# Swapping residues in a minibinder against a Bordetella Zn-ribbon protein

The target was a predicted nucleic-acid-binding protein containing a Zn-ribbon, from Bordetella ansorpii, or possibly one domain of it.

Target sequence: MSYDKPMPLIDVWNRPFWEACREGRLIAQKCLQSGEVWFPPAPISPVSRTEQWEWVHLSGMGRVASWVVFHKGYFKGFSAELPYVVAQIDLQEGPSLLSNLIDVEASEITTGMPVEVVFQNAAEGMLIPCFKKRKDAA

Starting minibinder: GEPSLRELLKALFKSAGSDFINPIVKAQIDAIPDEVDEKDIKETIGSMSKRFAENLAKKFPEKADLIKKFQ

The predicted pose of the binder on its target:
């Protein structure tokens, strides 16, 4: 089957993020002044407005903050993946990101549900971070 | 004018405080037509979290009855 979903738009600032994804790793920028971890990748810290930041590894662990279940996809590449779930994920390290929840029934989804990153194959060796329910959550 | 389904869904995730849009999720939302009738909305959205629905209904009170159906 060909890959019918979009590929990430890679620029000079987000390339390290996507290269880490190819290796099954989730990373983000952390402000050296405030300690804030943020998305999306950018040239400067949103807090300090300086280049005083570093890449840090993220656990990939988080919790569902909010979610929507879709039963109809208008994008052709998702017709075989219905229903699909879009969720805001609050990562353990602080930042939030919008992603898909996979391998979950709609009735299982609860606010605060523990989740972990899982990388889904795309084209050309790219891996896209999605999230699944975490069985061993405390 | 009334917000489109796409604008409604974008407002949902913005009001939830998400700053990052996954390219797959962005494509899912961007593919939604600008003009979608109420029947198509009901066929498209299966459910949503209660807090998400409450926040959306406050922002778009004219859609509150429709939004309640997805809780």

All structures and binding effects described here were computed, and none was measured.

Round 1. With N22W+P33R, predicted affinity fell relative to the starting design, which remained the template for further swaps. The binder's loop residue Asn22 had hydrogen-bonded to the backbone of target Leu98 and Pro129; tryptophan lay against both but kept neither bond. Pro33 had rested on target Tyr74, whereas arginine found no lasting partner. Either loss could have mattered.

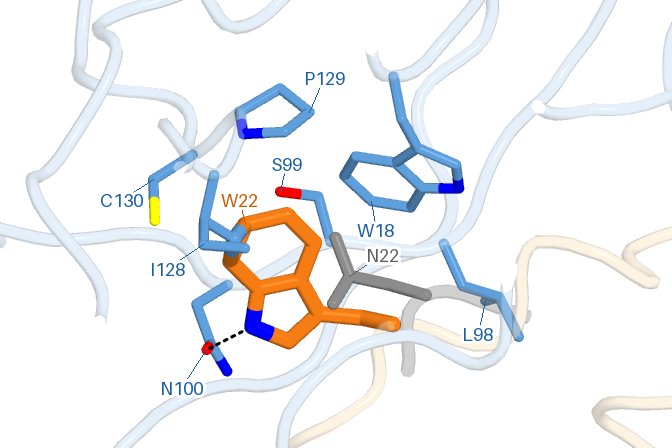
N22W beside target Leu98, Ile128 and Pro129, with the old side chain gray, the new one orange and target residues blue. In every panel, a dashed line is a polar contact in that particular model; the text goes by what most predictions agree on, which may be fewer bonds.

Round 2. L9A+F13M, both in the binder's first helix, was predicted to weaken binding. Alanine could not reach target Phe70, which Leu9 had covered. Methionine sat more firmly on target Leu98 than Phe13 had, but apparently did not make up for the lost hydrophobic contact.

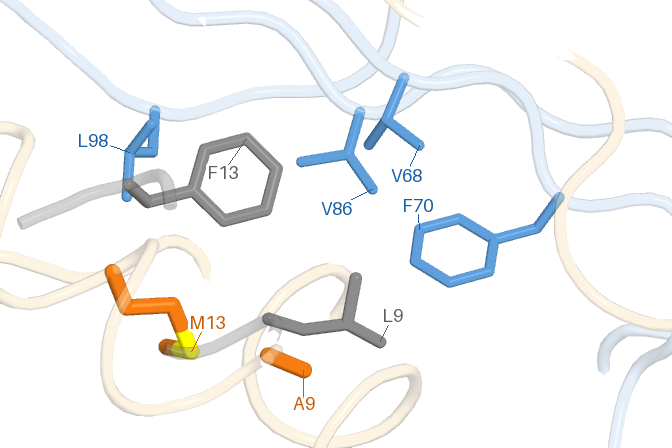
L9A+F13M with target Val68, Phe70, Val86 and Leu98.

Round 3. A27E+Q28I, in the second helix, was inferior by the score. Glutamate kept Ala27's neighbors, target Pro6 and Phe75, but placed a charge against nonpolar rings. Isoleucine added contact with target Phe70 and Phe75 while giving up Gln28's hydrogen bond to target Asn100. The charge and the missing bond were both plausible costs.

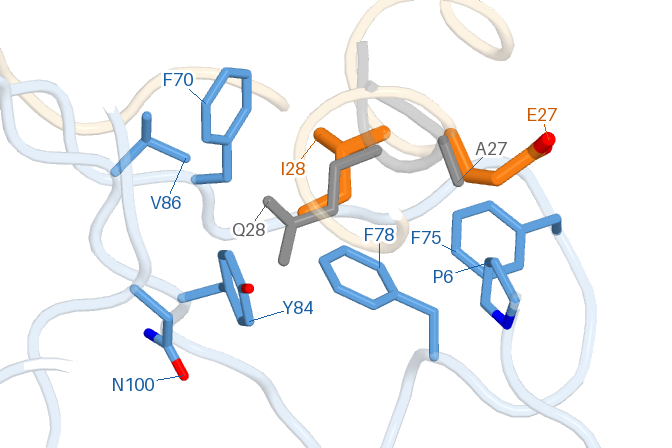
A27E+Q28I with target Pro6, Phe70, Phe75, Phe78, Tyr84 and Asn100.

Round 4. G46V+S49W lowered predicted affinity. The binder's Gly46 and Ser49 had paired backbone to backbone with Val69 and Trp67 on a target strand, and neither replacement held any steady contact. Binder Thr44 also lost its bonds to target His71 and Tyr74. The extra bulk probably kept the two backbones apart.

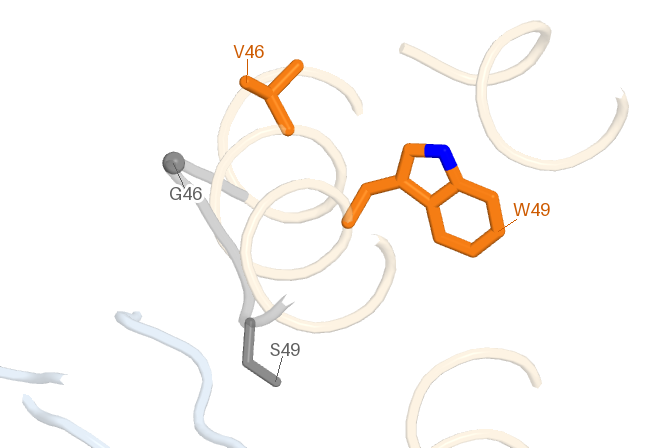
G46V+S49W, with the old binder laid onto the new pose and no target residue near enough to draw.

Round 5. A27F+T44N was predicted to weaken binding greatly. Ala27 had fitted against target Pro6 and Phe75, while Thr44, in the third helix, had touched target Phe70 and hydrogen-bonded to His71 and Tyr74. The variant could not be placed reliably on the target, so what the new side chains did remained unknown.

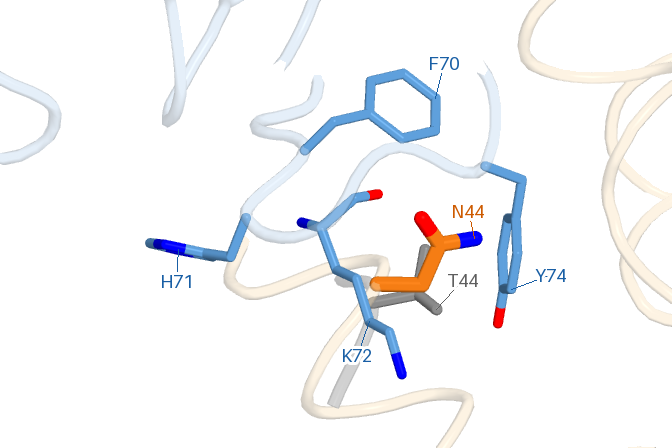
T44N with target Phe70, His71, Lys72 and Tyr74.

Round 6. Predicted affinity dropped with I29V+I45E, and the modelled pose was again uncertain. Binder Ile29 had only grazed target Leu98, and Ile45 the stretch from target Val68 to His71. Such faint contacts did not explain the result, though the isoleucines may have supported the binder's own fold.

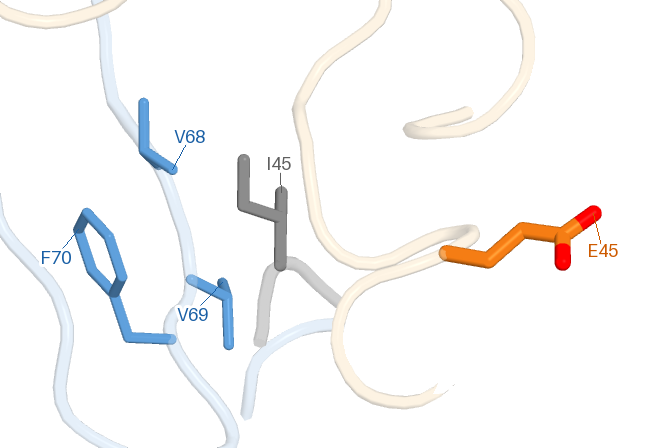
I45E laid onto the earlier design's pose, near target Val68, Val69 and Phe70.

Round 7. By the score, L9W+S18F was inferior to the template. In the binder's loop, Phe18 spread across target Gln88, Ser96, Leu97 and Leu98, a patch that serine had scarcely reached. Trp9, however, leaned on target Val68 instead of Phe70. As in round 2, leaving Phe70 may have been the expense.

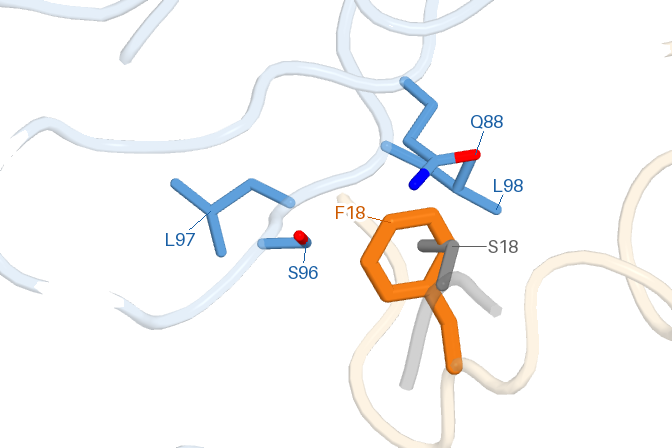
S18F with target Gln88, Ser96, Leu97 and Leu98.

Round 8. A27L+M48K was expected to weaken binding. Leucine extended Ala27's contacts to target Phe78. Lysine abandoned target Val68, where Met48 had sat, for a backbone bond to target Ala65 and a salt bridge with Asp90. The pose shifted, and binder Asp40 and Thr44 lost hydrogen bonds to target Tyr74 and His71, respectively, which perhaps outweighed the new charge pair.

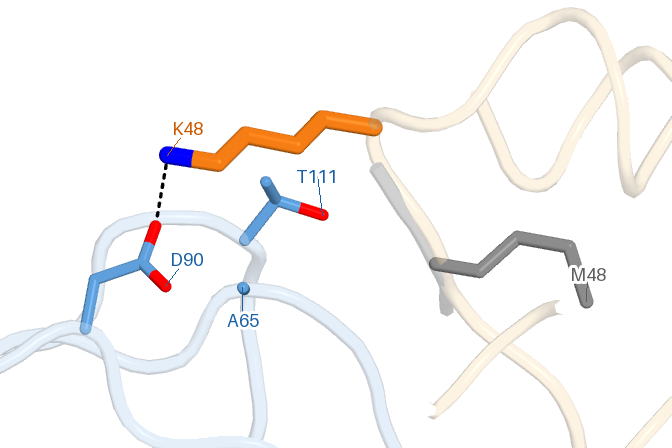
M48K with target Ala65, Asp90 and Thr111, the old binder laid onto the new pose.

Round 9. With I21L+V25T, predicted affinity rose, and the variant became the template. Binder Ile21 had merely brushed target Leu98; leucine bonded to its backbone and settled against target Phe17, Phe39 and Leu97. Thr25 kept valine's contact with target Val86, left Leu98 and Ser99, and hydrogen-bonded to Tyr84. Leucine, branching farther from the backbone, may have reached the hydrophobic patch more easily, while threonine added a hydroxyl at nearly valine's size. Neither swap was tested alone.

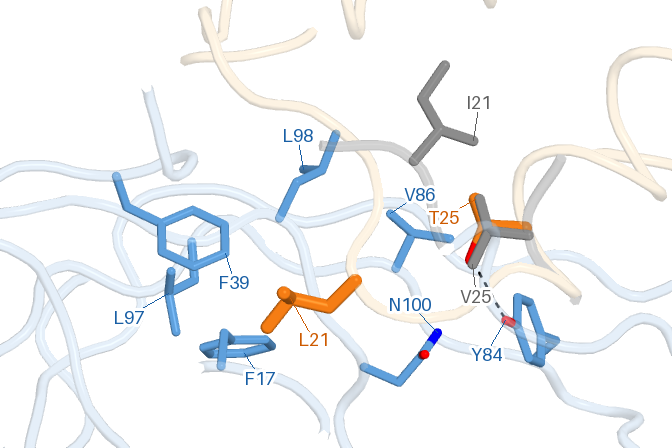
I21L+V25T with target Phe17, Phe39, Tyr84, Val86, Leu97 and Leu98, the old binder laid onto the new pose.

Round 10. D19V+A31G brought a steep fall in predicted affinity, and the round 9 template stayed. Binder position 19 was marginal to the interface with either side chain. Ala31 had nestled against target Tyr74 and Phe75, but glycine hardly met Tyr74 and may also have loosened the second helix. Binder Leu21 lost its backbone bond to target Leu98 as well.

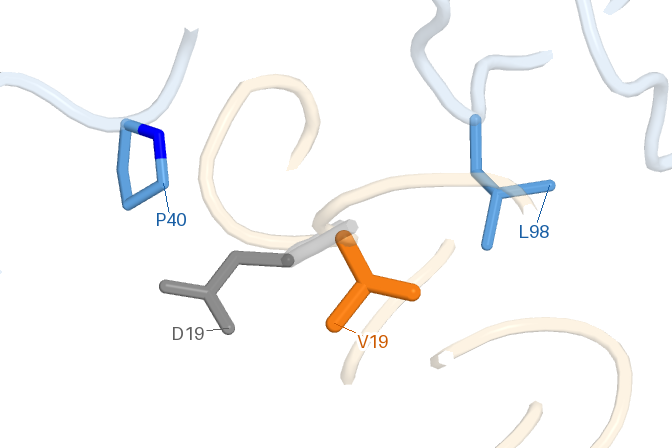
D19V near target Pro40 and Leu98.

Round 11. P23M+D40E proved inferior by the score. The binder's Pro23 had fitted among target Pro6, Met7, Pro8 and Ile128, a site that methionine only skimmed, and the pose moved. Glu40 preserved aspartate's salt bridge with target Lys72, so losing the compact, rigid proline seemed the likelier cause.

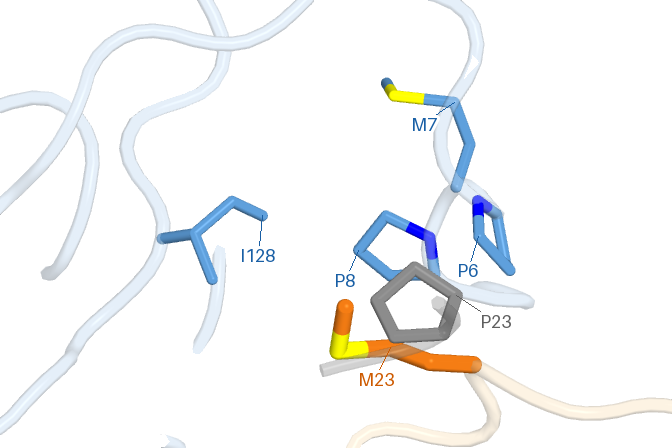
P23M with target Pro6, Met7, Pro8 and Ile128.

Round 12. F20Y+S49Y was predicted to weaken binding sharply. Binder Phe20, which in this template rested only on target Leu98, became a tyrosine with no stable contact. Tyr49 still touched target Ser66 but lost serine's hydrogen bonds to the Trp67 backbone. This echoed round 4, suggesting that a large ring at position 49 obstructed the strand pairing.

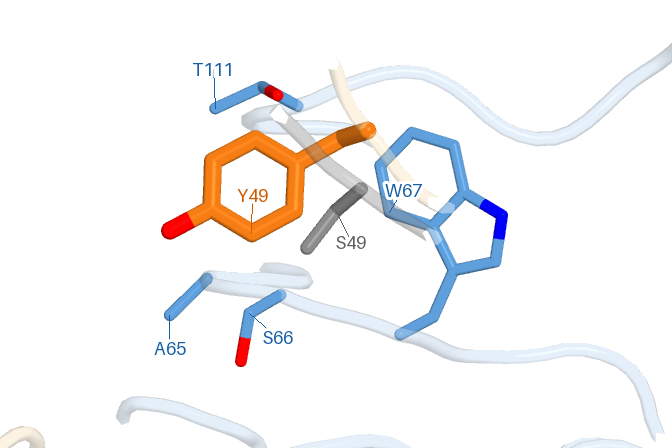
S49Y with target Ala65, Ser66, Trp67 and Thr111.

Round 13. Predicted affinity fell a long way with L21F+I32M. Phenylalanine touched the same target residues as Leu21 (Phe17, Phe39 and Leu97) but lost the backbone bond to Leu98, perhaps because its ring held the loop away. Met32 kept isoleucine's contact with target Tyr74 and added Phe70. These modest changes did not fully account for so large a fall.

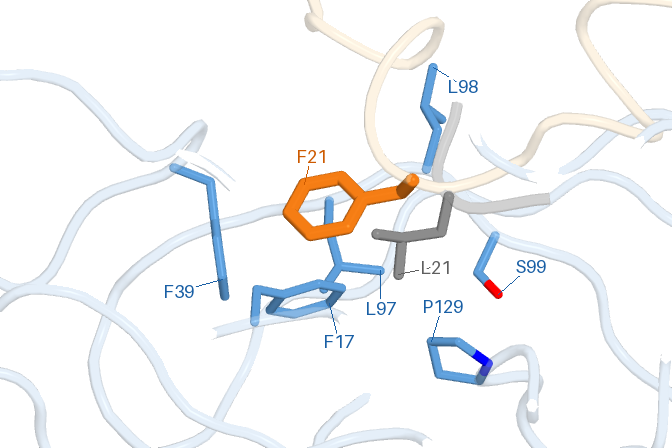
L21F with target Phe17, Phe39, Leu97 and Leu98.

Round 14. A16H+F20V reduced predicted affinity. At the end of the first helix, histidine exchanged Ala16's contact with target Leu98 for a hydrogen bond to target Gln88. Val20 lost Phe20's hold on Leu98, and binder Leu21's backbone bond to it vanished too. One polar contact apparently could not repay this retreat from Leu98.

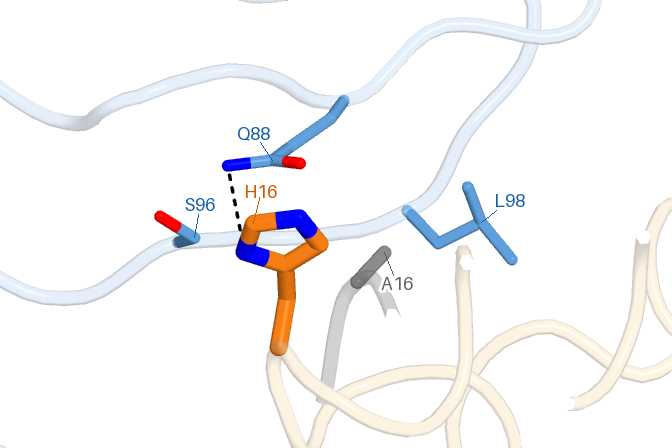
A16H with target Gln88, Ser96 and Leu98.

Round 15. F20Y+Q28L was predicted to strengthen binding and was carried forward as the template. Tyr20 again left target Leu98 without finding a steady partner. Binder Gln28 had been bonding to the backbone of target Lys72 and Tyr74; leucine instead lay among target Phe70, Phe78 and Tyr84, and binder Ile29 joined it on Phe70. Filling this aromatic cluster was the likelier benefit, although Q28L was not isolated. Tolerance of Tyr20 here also pointed to S49Y as the trouble in round 12.

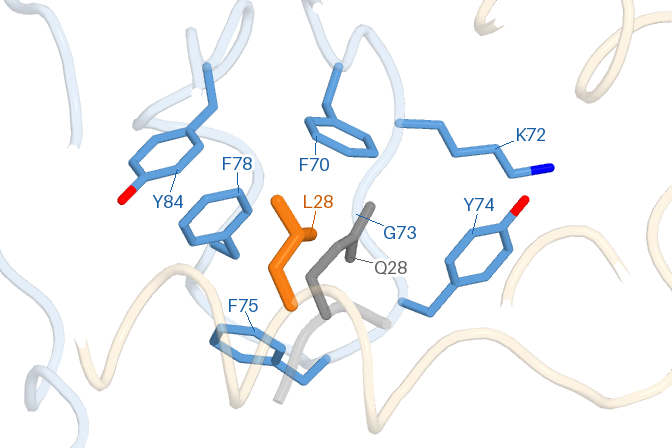
Q28L with target Phe70, Lys72, Tyr74, Phe78 and Tyr84.

Round 16. L28I+R51N was far inferior by the score and was discarded. Isoleucine retained Leu28's aromatic partners and added target Phe75. In the fourth helix, Asn51 bonded to the backbone of target Ala65, which arginine had hardly approached. Elsewhere, binder Ala16, Ser18 and Pro23 lost contact with target Gln88, Phe39 and Ile128, respectively. The local contacts did not explain the fall, but both Ile28 variants fared poorly, possibly because branching next to the backbone suits a helix less well.

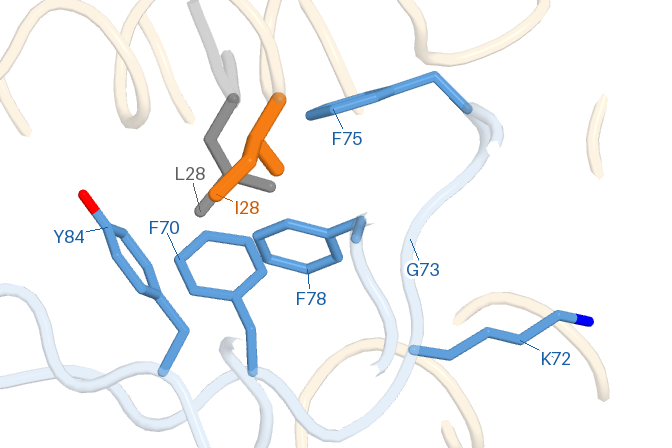
L28I with target Phe70, Phe75, Phe78 and Tyr84.

The best design overall came from round 15 and carried F20Y+I21L+V25T+Q28L. It was far superior to the start by the score, and its interface was predicted with confidence.

Final minibinder: GEPSLRELLKALFKSAGSDYLNPITKALIDAIPDEVDEKDIKETIGSMSKRFAENLAKKFPEKADLIKKFQ

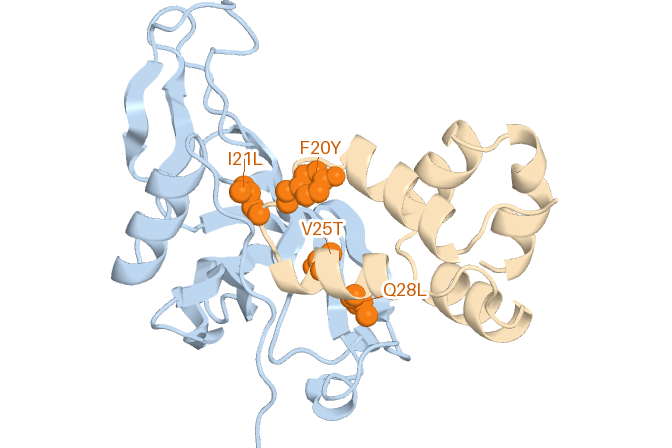
The whole final complex, with the target pale blue, the binder pale orange and side chains that differ from the start shown as orange spheres.

Since swaps came in pairs, preferences at single positions remained inferences. The predictions favored medium-sized hydrophobic side chains against the target's aromatic patches: binder Leu21 on Phe17 and Phe39, Leu28 among Phe70, Phe78 and Tyr84, and Leu9 on Phe70. Binder Phe13 covered target Val68, Val86 and Leu98, and Met48 also lay on Val68. Compact residues suited the close approaches, with binder Pro23 at the target's Pro6 to Pro8 segment, Thr25 on Val86, and Ala27 and Ala31 against Phe75. Along the polar edge, the favored design had an acidic residue at binder position 40 for target Lys72, and small serines at 47 and 49 bonding to the backbone of target Val69 and Trp67.

The predictions argued against bulk at binder positions 46 and 49, large or charged residues at 27, glycine at 31, phenylalanine at 21, isoleucine at 28 and replacing Pro23. They gave little support to gaining an extra contact at the price of the existing fit.